User: How can a nanobody grip a surface where greasy helical side chains lie beside charged residues and exposed loop backbone? The target is a 4'-phosphopantetheinyl transferase domain-containing protein from Sphingomonadaceae.

Target: MHAPVWHTGALPRRFAVGDAPFAWVVRLDDPIVETMARQAPLRSSDLADLASRPQAGMRSLRRQLTKVLIALASGAHPDSISIERLPAGALRVTAPEGWHVSVAGHWPHAAIAIARCPLGVDIEPIGALPPPPDALTIGERHQLRHGTAQDALRRWTAKEAHAKAWGVAAQIDPAHIHTCVSGNQLTAMSREGRTLCDLANLGGLLAALARPVWCGRSNT

Starting nanobody: QVQLQESGGGLVQPGGSLRLSCAASGLTFDPRFMSWYRQAPGKERELVATTNLDGSSTQYADSVKGRFTISRDNAKNTVSLQMNSLKPEDTAVYYCNLMGLDDGILVTYWGQGTQVTVSS

Modelled complex:
Amino acid sequence: MHAPVWHTGALPRRFAVGDAPFAWVVRLDDPIVETMARQAPLRSSDLADLASRPQAGMRSLRRQLTKVLIALASGAHPDSISIERLPAGALRVTAPEGWHVSVAGHWPHAAIAIARCPLGVDIEPIGALPPPPDALTIGERHQLRHGTAQDALRRWTAKEAHAKAWGVAAQIDPAHIHTCVSGNQLTAMSREGRTLCDLANLGGLLAALARPVWCGRSNT
Amino acid sequence: QVQLQESGGGLVQPGGSLRLSCAASGLTFDPRFMSWYRQAPGKERELVATTNLDGSSTQYADSVKGRFTISRDNAKNTVSLQMNSLKPEDTAVYYCNLMGLDDGILVTYWGQGTQVTVSS
Repeated sequence: MHAPVWHTGALPRRFAVGDAPFAWVVRLDDPIVETMARQAPLRSSDLADLASRPQAGMRSLRRQLTKVLIALASGAHPDSISIERLPAGALRVTAPEGWHVSVAGHWPHAAIAIARCPLGVDIEPIGALPPPPDALTIGERHQLRHGTAQDALRRWTAKEAHAKAWGVAAQIDPAHIHTCVSGNQLTAMSREGRTLCDLANLGGLLAALARPVWCGRSNT
Repeated sequence: QVQLQESGGGLVQPGGSLRLSCAASGLTFDPRFMSWYRQAPGKERELVATTNLDGSSTQYADSVKGRFTISRDNAKNTVSLQMNSLKPEDTAVYYCNLMGLDDGILVTYWGQGTQVTVSS
């Protein structure tokens, strides 16, 4: 399973999304964002979905940038990108086929991750408060007994990404997601399954990307 | 600095054919998408056909599938639209559109439009 490509700011002249996810972290108050967002129109279904949610302006920009990213990666025109919200709150790309997306926001920042396999992404400010101890499993508290607040925040951010990868973020209790560090790997487990979690520090943001472990399987 | 010049519009009878052409000059980036849009009086502009850099992703509006063919010549920075079996409903101003990453920012440019009129 190839590590995610983490990118910030203006997009590279060329990029591809193959076995590795592509995660774009951007400031929504950057003037270049509005220029790019204008290139991907919101459809009536997008507007209906966004009108019922808080922070509709920020969410509209993020939706438009999501379409831009998928268009550039897939070669499909931005006008032809179709995204719907599932009843549990997760986003699904219905056109083009075979693309998966997860988004996260912490104003003014947004993360948009795309892949050819299911995934979840979350971002937190590095200085954010760690989760309360009752949001951690017994095993996590044991592993963190000599750890820092930052170590706990890393586990929390991974739990959020894990829940999004399974489309259950609005329903699942974080205490029912177990994270484990073994060597250089962070994994998360819940009744839905197991994810491999990748973390990055991106200019004062802690980012996590989670993928089901079966996504990296190869016939070779 | 980027300029798009359309040509090939005109008056044609139902069932006839036209070929639109659009030449781009002043480009500082590779166009990721070259497209044709149309706008009939009193209606919003709609995407008619689009193709990407190597033609691997080419898309048409449902109303024109099987009748229209988009093609591009990257050496000349030209995109064309072959329009066959024209119907009165195809009457519109047709606009060339070009979209790509200019220094990491996705930008678009429009032509001035060429009129296509299909009437008996």

Advisor: It has to cover nonpolar surface while giving buried polar groups partners to replace water. All structures and binding effects here are computed, not measured in a laboratory. Numbering runs sequentially along each chain, without an antibody scheme. Each step is compared with the parent sequence, the best design up to that point.

User: What do T50D in CDR2 and L101V in CDR3 do together?

Advisor: They give a large predicted loss. In the parent sequence, T50 rests against target H77 and L101 against target L72, but the variant has no reliable modelled pose. Burying a charge or shortening a hydrophobic contact could each be costly. Neither mutation is kept.

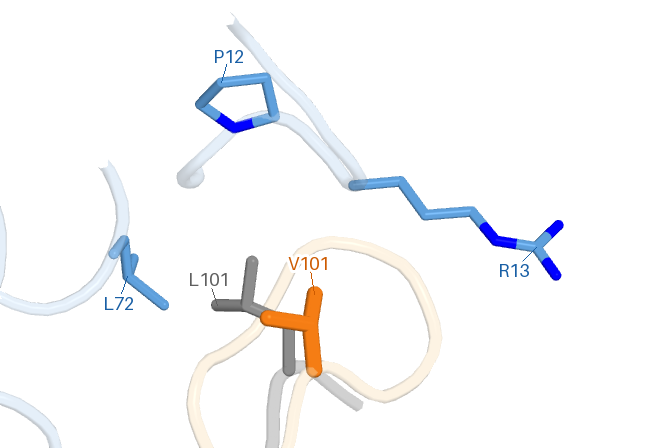
L101V near target P12, R13 and L72, with the old side chain gray, the new one orange and target residues blue. Only one of the repeated predictions is pictured each time, with dashes for its possible hydrogen bonds; the text counts only contacts that most of the models share.

User: And Q59N in CDR2 with G104W in CDR3?

Advisor: This pair is predicted to impair binding severely and is dropped. Q59 hydrogen-bonds to target S80, and G104 pairs backbone to backbone with target L11. The variant cannot be placed confidently; asparagine may fall short, or tryptophan may crowd the backbone pairing.

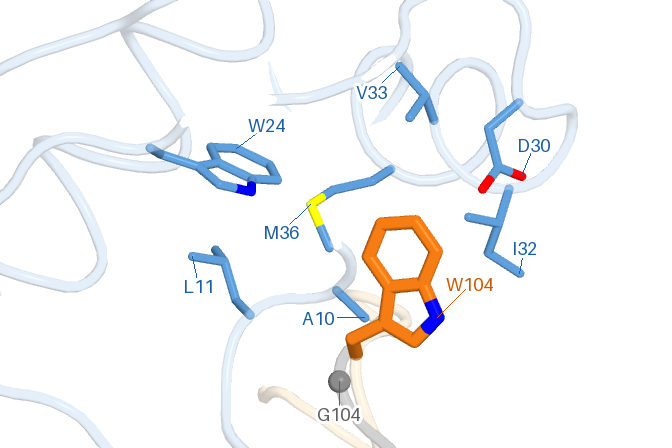
G104W near target A10, L11, I32 and M36.

User: What about D30N alone, in CDR1?

Advisor: The result is a predicted loss, so D30 stays. Aspartate forms a salt bridge with target R14, whereas asparagine makes no lasting contact. Their shapes are similar, which points to the negative charge as the useful feature.

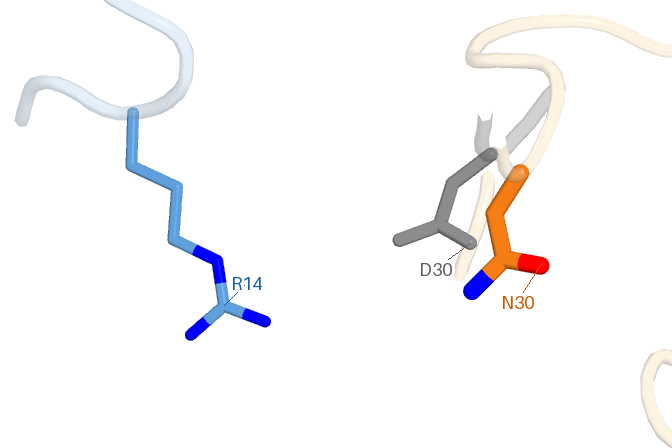
D30N beside target R14.

User: Suppose CDR1 takes D30E and F33L.

Advisor: Predicted binding falls sharply, and both are discarded. Besides the D30 salt bridge, the parent sequence has F33 lying across target A71, G75, A76, H77 and P78. No dependable pose emerges for the variant. Glutamate keeps the charge but changes its reach, while leucine lacks the broad aromatic face; either could matter.

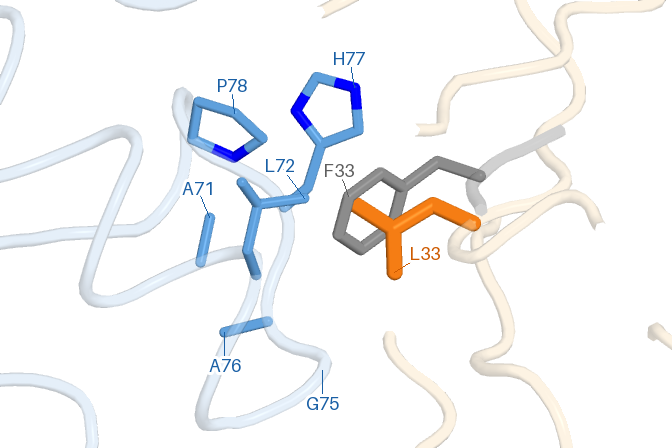
F33L among target A71, L72, G75, A76, H77 and P78.

User: How does Q59E fare with L106G in CDR3?

Advisor: A large predicted loss rules the pair out. L106 normally nestles against target M36, Q39 and V68, and glycine has no side chain to fill that space. Glutamate also puts a charge on the partner of target S80. With the variant's pose uncertain, these explanations remain inferences.

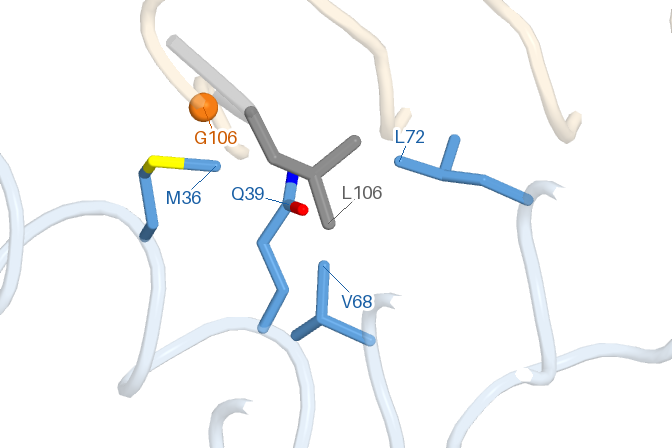
L106G near target M36, Q39, V68 and L72.

User: And L106M by itself?

Advisor: It is predicted to impair binding, so leucine remains. Methionine keeps the same target neighbours and adds L72, but the binder's D30 loses its salt bridge to target R14. The longer, more flexible side chain may shift how the nanobody sits.

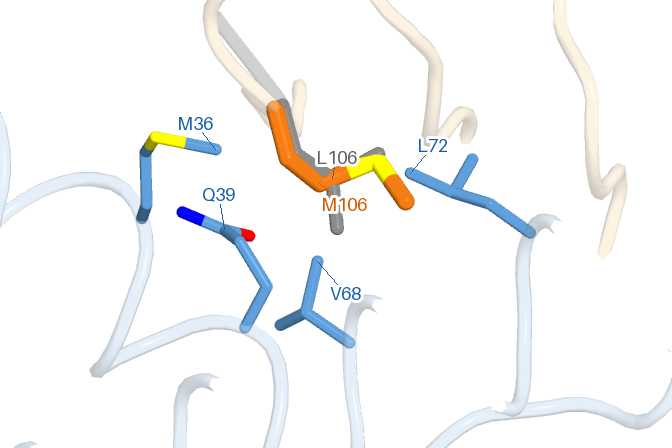
L106M with target M36, Q39, V68 and L72.

User: What does T50I do in CDR2?

Advisor: It brings a large predicted loss and is rejected. Isoleucine still touches target H77, yet the binder's M99 leaves target Q39, and G104 loses its backbone bond to target L11. Replacing a hydroxyl with a bulkier hydrocarbon group seems to disturb distant contacts.

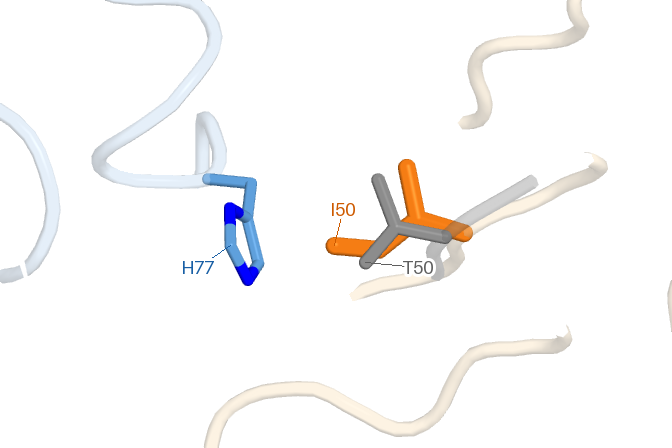
T50I beside target H77.

User: What about R32S in CDR1 with S57Y in CDR2?

Advisor: Together they are predicted to improve binding, and both enter the parent sequence. Serine gives up arginine's hydrogen bond to the backbone of target R13 and only grazes target L72. Tyrosine, however, covers target G75 and A76, which S57 hardly reached. Added coverage or less positive charge near the target's arginines could explain the gain; the two are not separated.

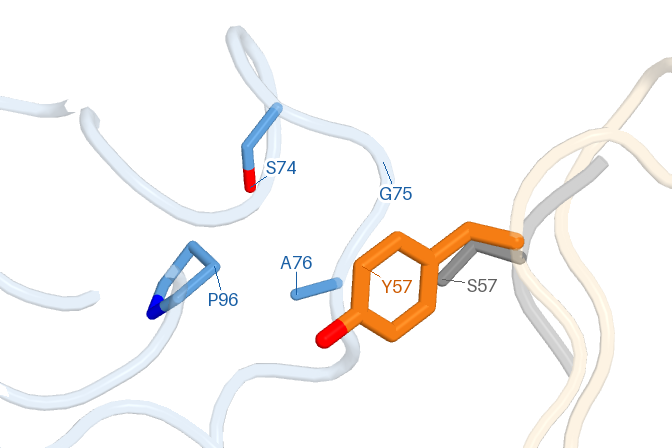
S57Y near target S74, G75, A76 and P96.

User: How about S32P in CDR1 with L53R in CDR2?

Advisor: That combination is a predicted loss and is set aside. Proline sits more fully against target L72. Where L53 had no stable contact, arginine hydrogen-bonds to the target R13 backbone and lies along R14, bringing like charges close. Meanwhile the binder's L101 loses target L11, and L106 loses target M36, which may outweigh the additions.

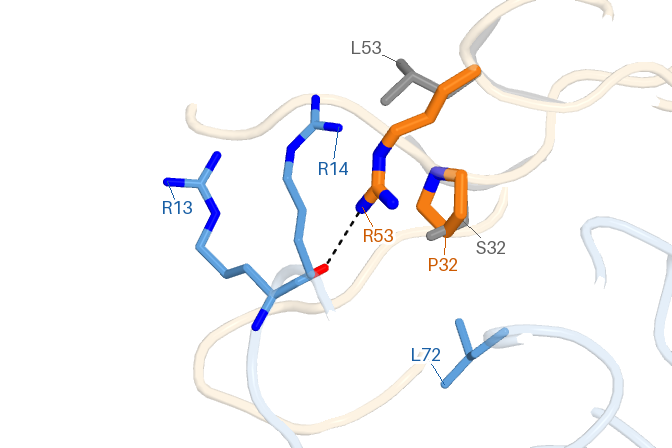
L53R and S32P near target R13, R14 and L72.

User: What happens with G104F and I105V in CDR3?

Advisor: The pair is predicted to impair binding greatly, and neither carries forward. Phenylalanine meets target A10, but the backbone bond to L11 disappears. Valine retains target I32 and T35 while losing isoleucine's contact with M36. The binder's L101 also leaves target L11, and a new hydrogen bond from framework Y37 to target H77 apparently cannot compensate.

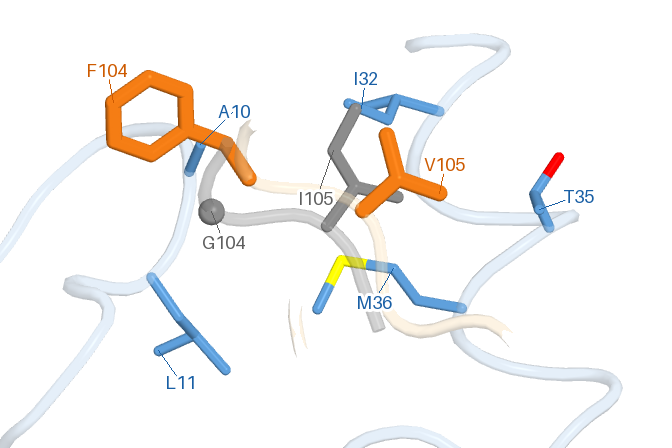
I105V and G104F near target A10, L11, I32, T35 and M36.

User: And S32I in CDR1 with G104R in CDR3?

Advisor: The predicted loss is large, leaving the parent sequence unchanged. Isoleucine, like serine, only brushes target L72. Arginine contacts target A10, L11 and R13 and hydrogen-bonds to the L11 backbone. Although the binder's Y37 gains packing against target D79, L101 loses target L11, and I105 loses target T35 and M36. Bulk at position 104 may displace CDR3.

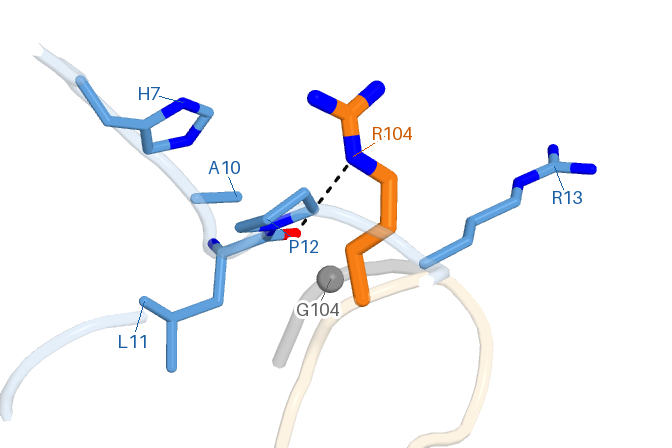
G104R near target A10, L11, P12 and R13.

User: What is the effect of L106H in CDR3?

Advisor: Binding is predicted to suffer heavily, so it is dropped. No trustworthy pose is found. A flat, polar imidazole probably suits the largely hydrophobic space at target M36, Q39 and V68 less well than leucine does.

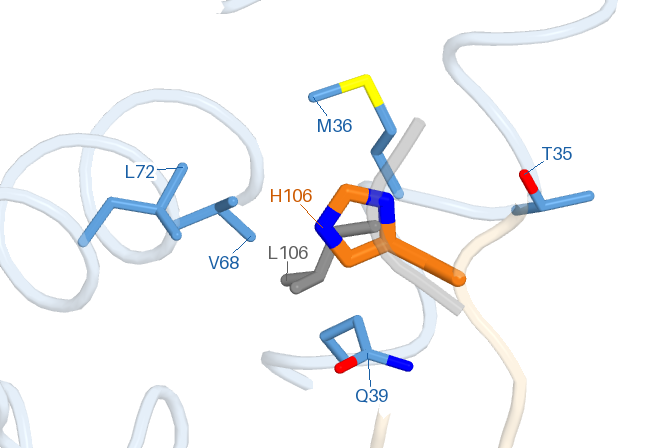
L106H near target T35, M36, Q39, V68 and L72.

User: What if the same loop takes I105W and L106P?

Advisor: A large predicted loss follows, and neither is retained. The original residues cover target I32, T35, M36, Q39 and V68; the variant's placement is unresolved. Tryptophan may be too bulky, and proline constrains the backbone while removing leucine's reach.

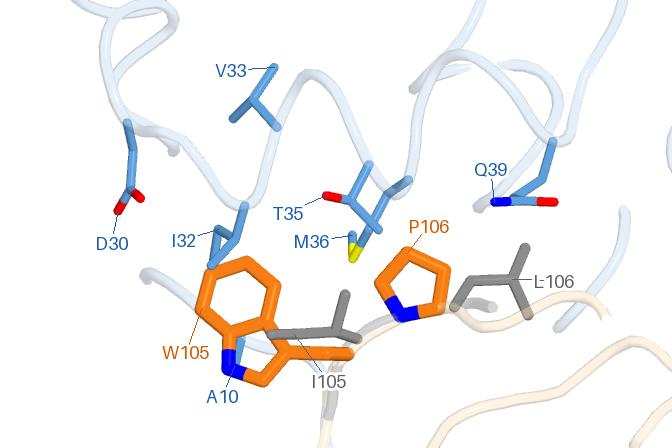
L106P and I105W, laid onto the parent's pose, near target I32, T35, M36 and Q39.

User: How does L53R in CDR2 do with T108S in CDR3?

Advisor: This yields a predicted gain, and both join the parent sequence. S108 hydrogen-bonds to target Q39, which threonine simply leaned against. R53 adds contact with target R14 despite their like charges. The new hydrogen bond is a plausible contributor, but neither mutation is tested alone. L53R can evidently be accommodated, so its earlier loss may depend on S32P.

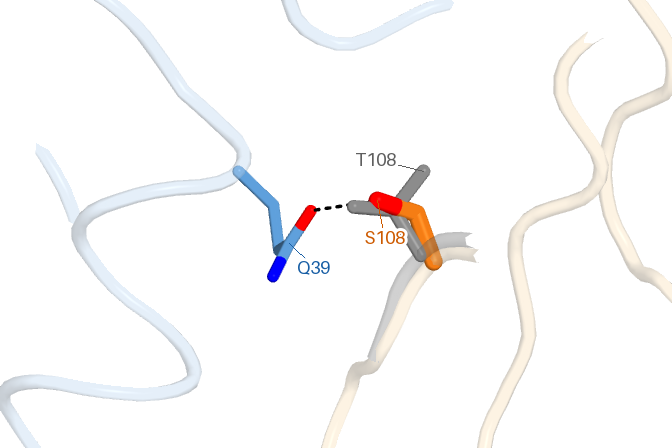
T108S beside target Q39.

User: What about L106V and V107Y in CDR3?

Advisor: They are predicted to impair binding substantially and are left out. V106 keeps leucine's target partners, M36, Q39 and V68. Tyrosine settles against target T35, which V107 only skimmed along with Q39, while the binder's I105 loses T35. Tyrosine may displace its neighbour, or valine may fit loosely; the contacts hardly explain so large a loss.

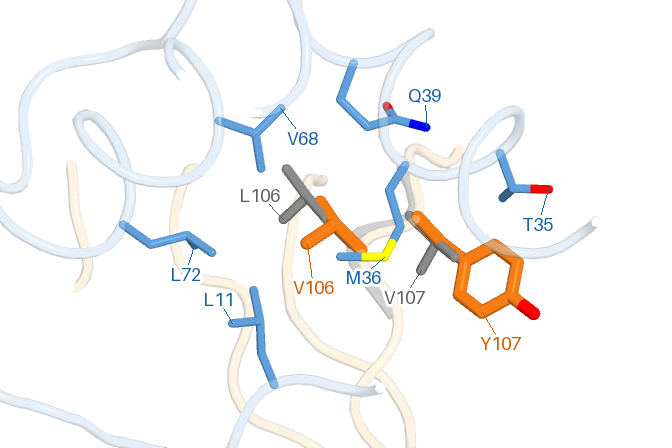
L106V and V107Y near target T35, M36, Q39 and V68.

User: And F33L in CDR1 combined with L106M in CDR3?

Advisor: The outcome is a large predicted loss, and both are rejected. The variant has no convincing pose. L106M alone was less damaging in an earlier parent sequence, suggesting that removing the F33 ring from the target's A71 to P78 stretch adds to the harm.

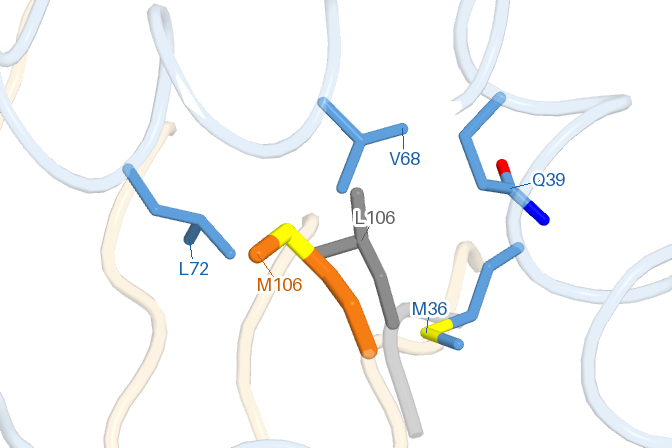
L106M, laid onto the parent's pose, near target M36, Q39, V68 and L72.

User: What does Y57L do in CDR2?

Advisor: It is predicted to improve binding and is kept. Leucine holds target A76 but gives up tyrosine's contact with G75. Framework L47 now reaches target H77, and the binder's Q59 gains a hydrogen bond to that residue's backbone. The smaller side chain may let this face settle closer.

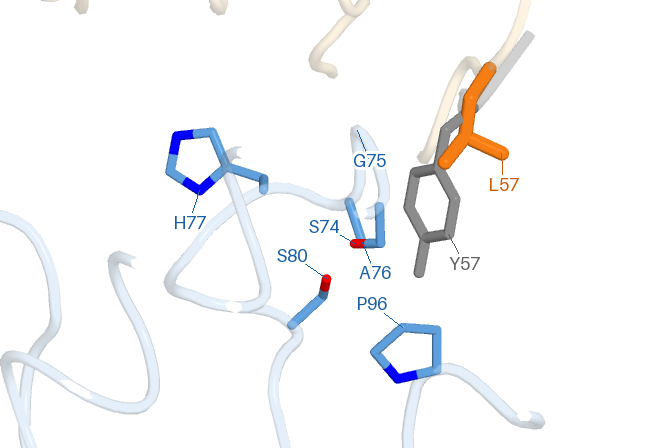
Y57L near target S74, G75, A76, H77 and S80.

User: Which design is best overall?

Advisor: The one just reached, carrying R32S, L53R, S57L and T108S relative to the start. It shows a large predicted gain over the starting nanobody, with a confidently modelled interface.

Final nanobody: QVQLQESGGGLVQPGGSLRLSCAASGLTFDPSFMSWYRQAPGKERELVATTNRDGSLTQYADSVKGRFTISRDNAKNTVSLQMNSLKPEDTAVYYCNLMGLDDGILVSYWGQGTQVTVSS

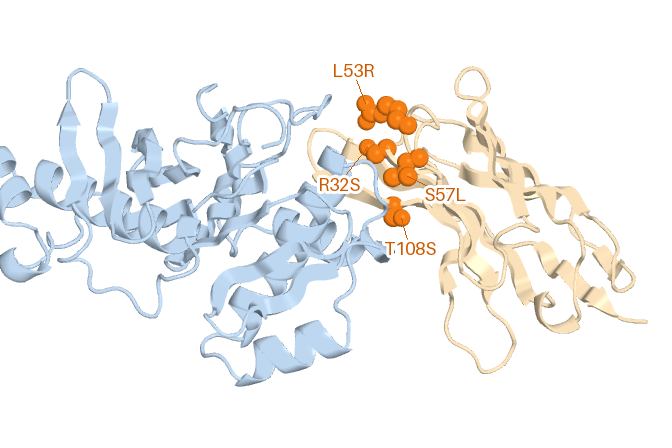
The final complex, with the target pale blue, the binder pale orange and side chains that differ from the start as orange spheres.

User: What does this target want from a binder?

Advisor: The predictions favor closely fitted aliphatic residues in CDR3: L101 against target L11 and L72, I105 against I32 and T35, and L106 against M36, Q39 and V68. The binder's M99 spans target Q39 and P78, while G104 pairs with the target L11 backbone. Along the target's A71 to S80 stretch, they favor aromatic F33, compact T50 and leucine at 57, though support for F33 comes from paired mutations.

The favored polar partners are negatively charged D30 for target R14, Y37 for H77 and D79, and Q59 for the H77 backbone and S80. Serines at 32 and 108 and arginine at 53 belong to successful pairs, without individual proof.

The predictions argue against neutralizing D30, enlarging T50, replacing L106 and, less directly, adding bulk at 104. A new contact is a poor trade when it unseats those already holding the interface together.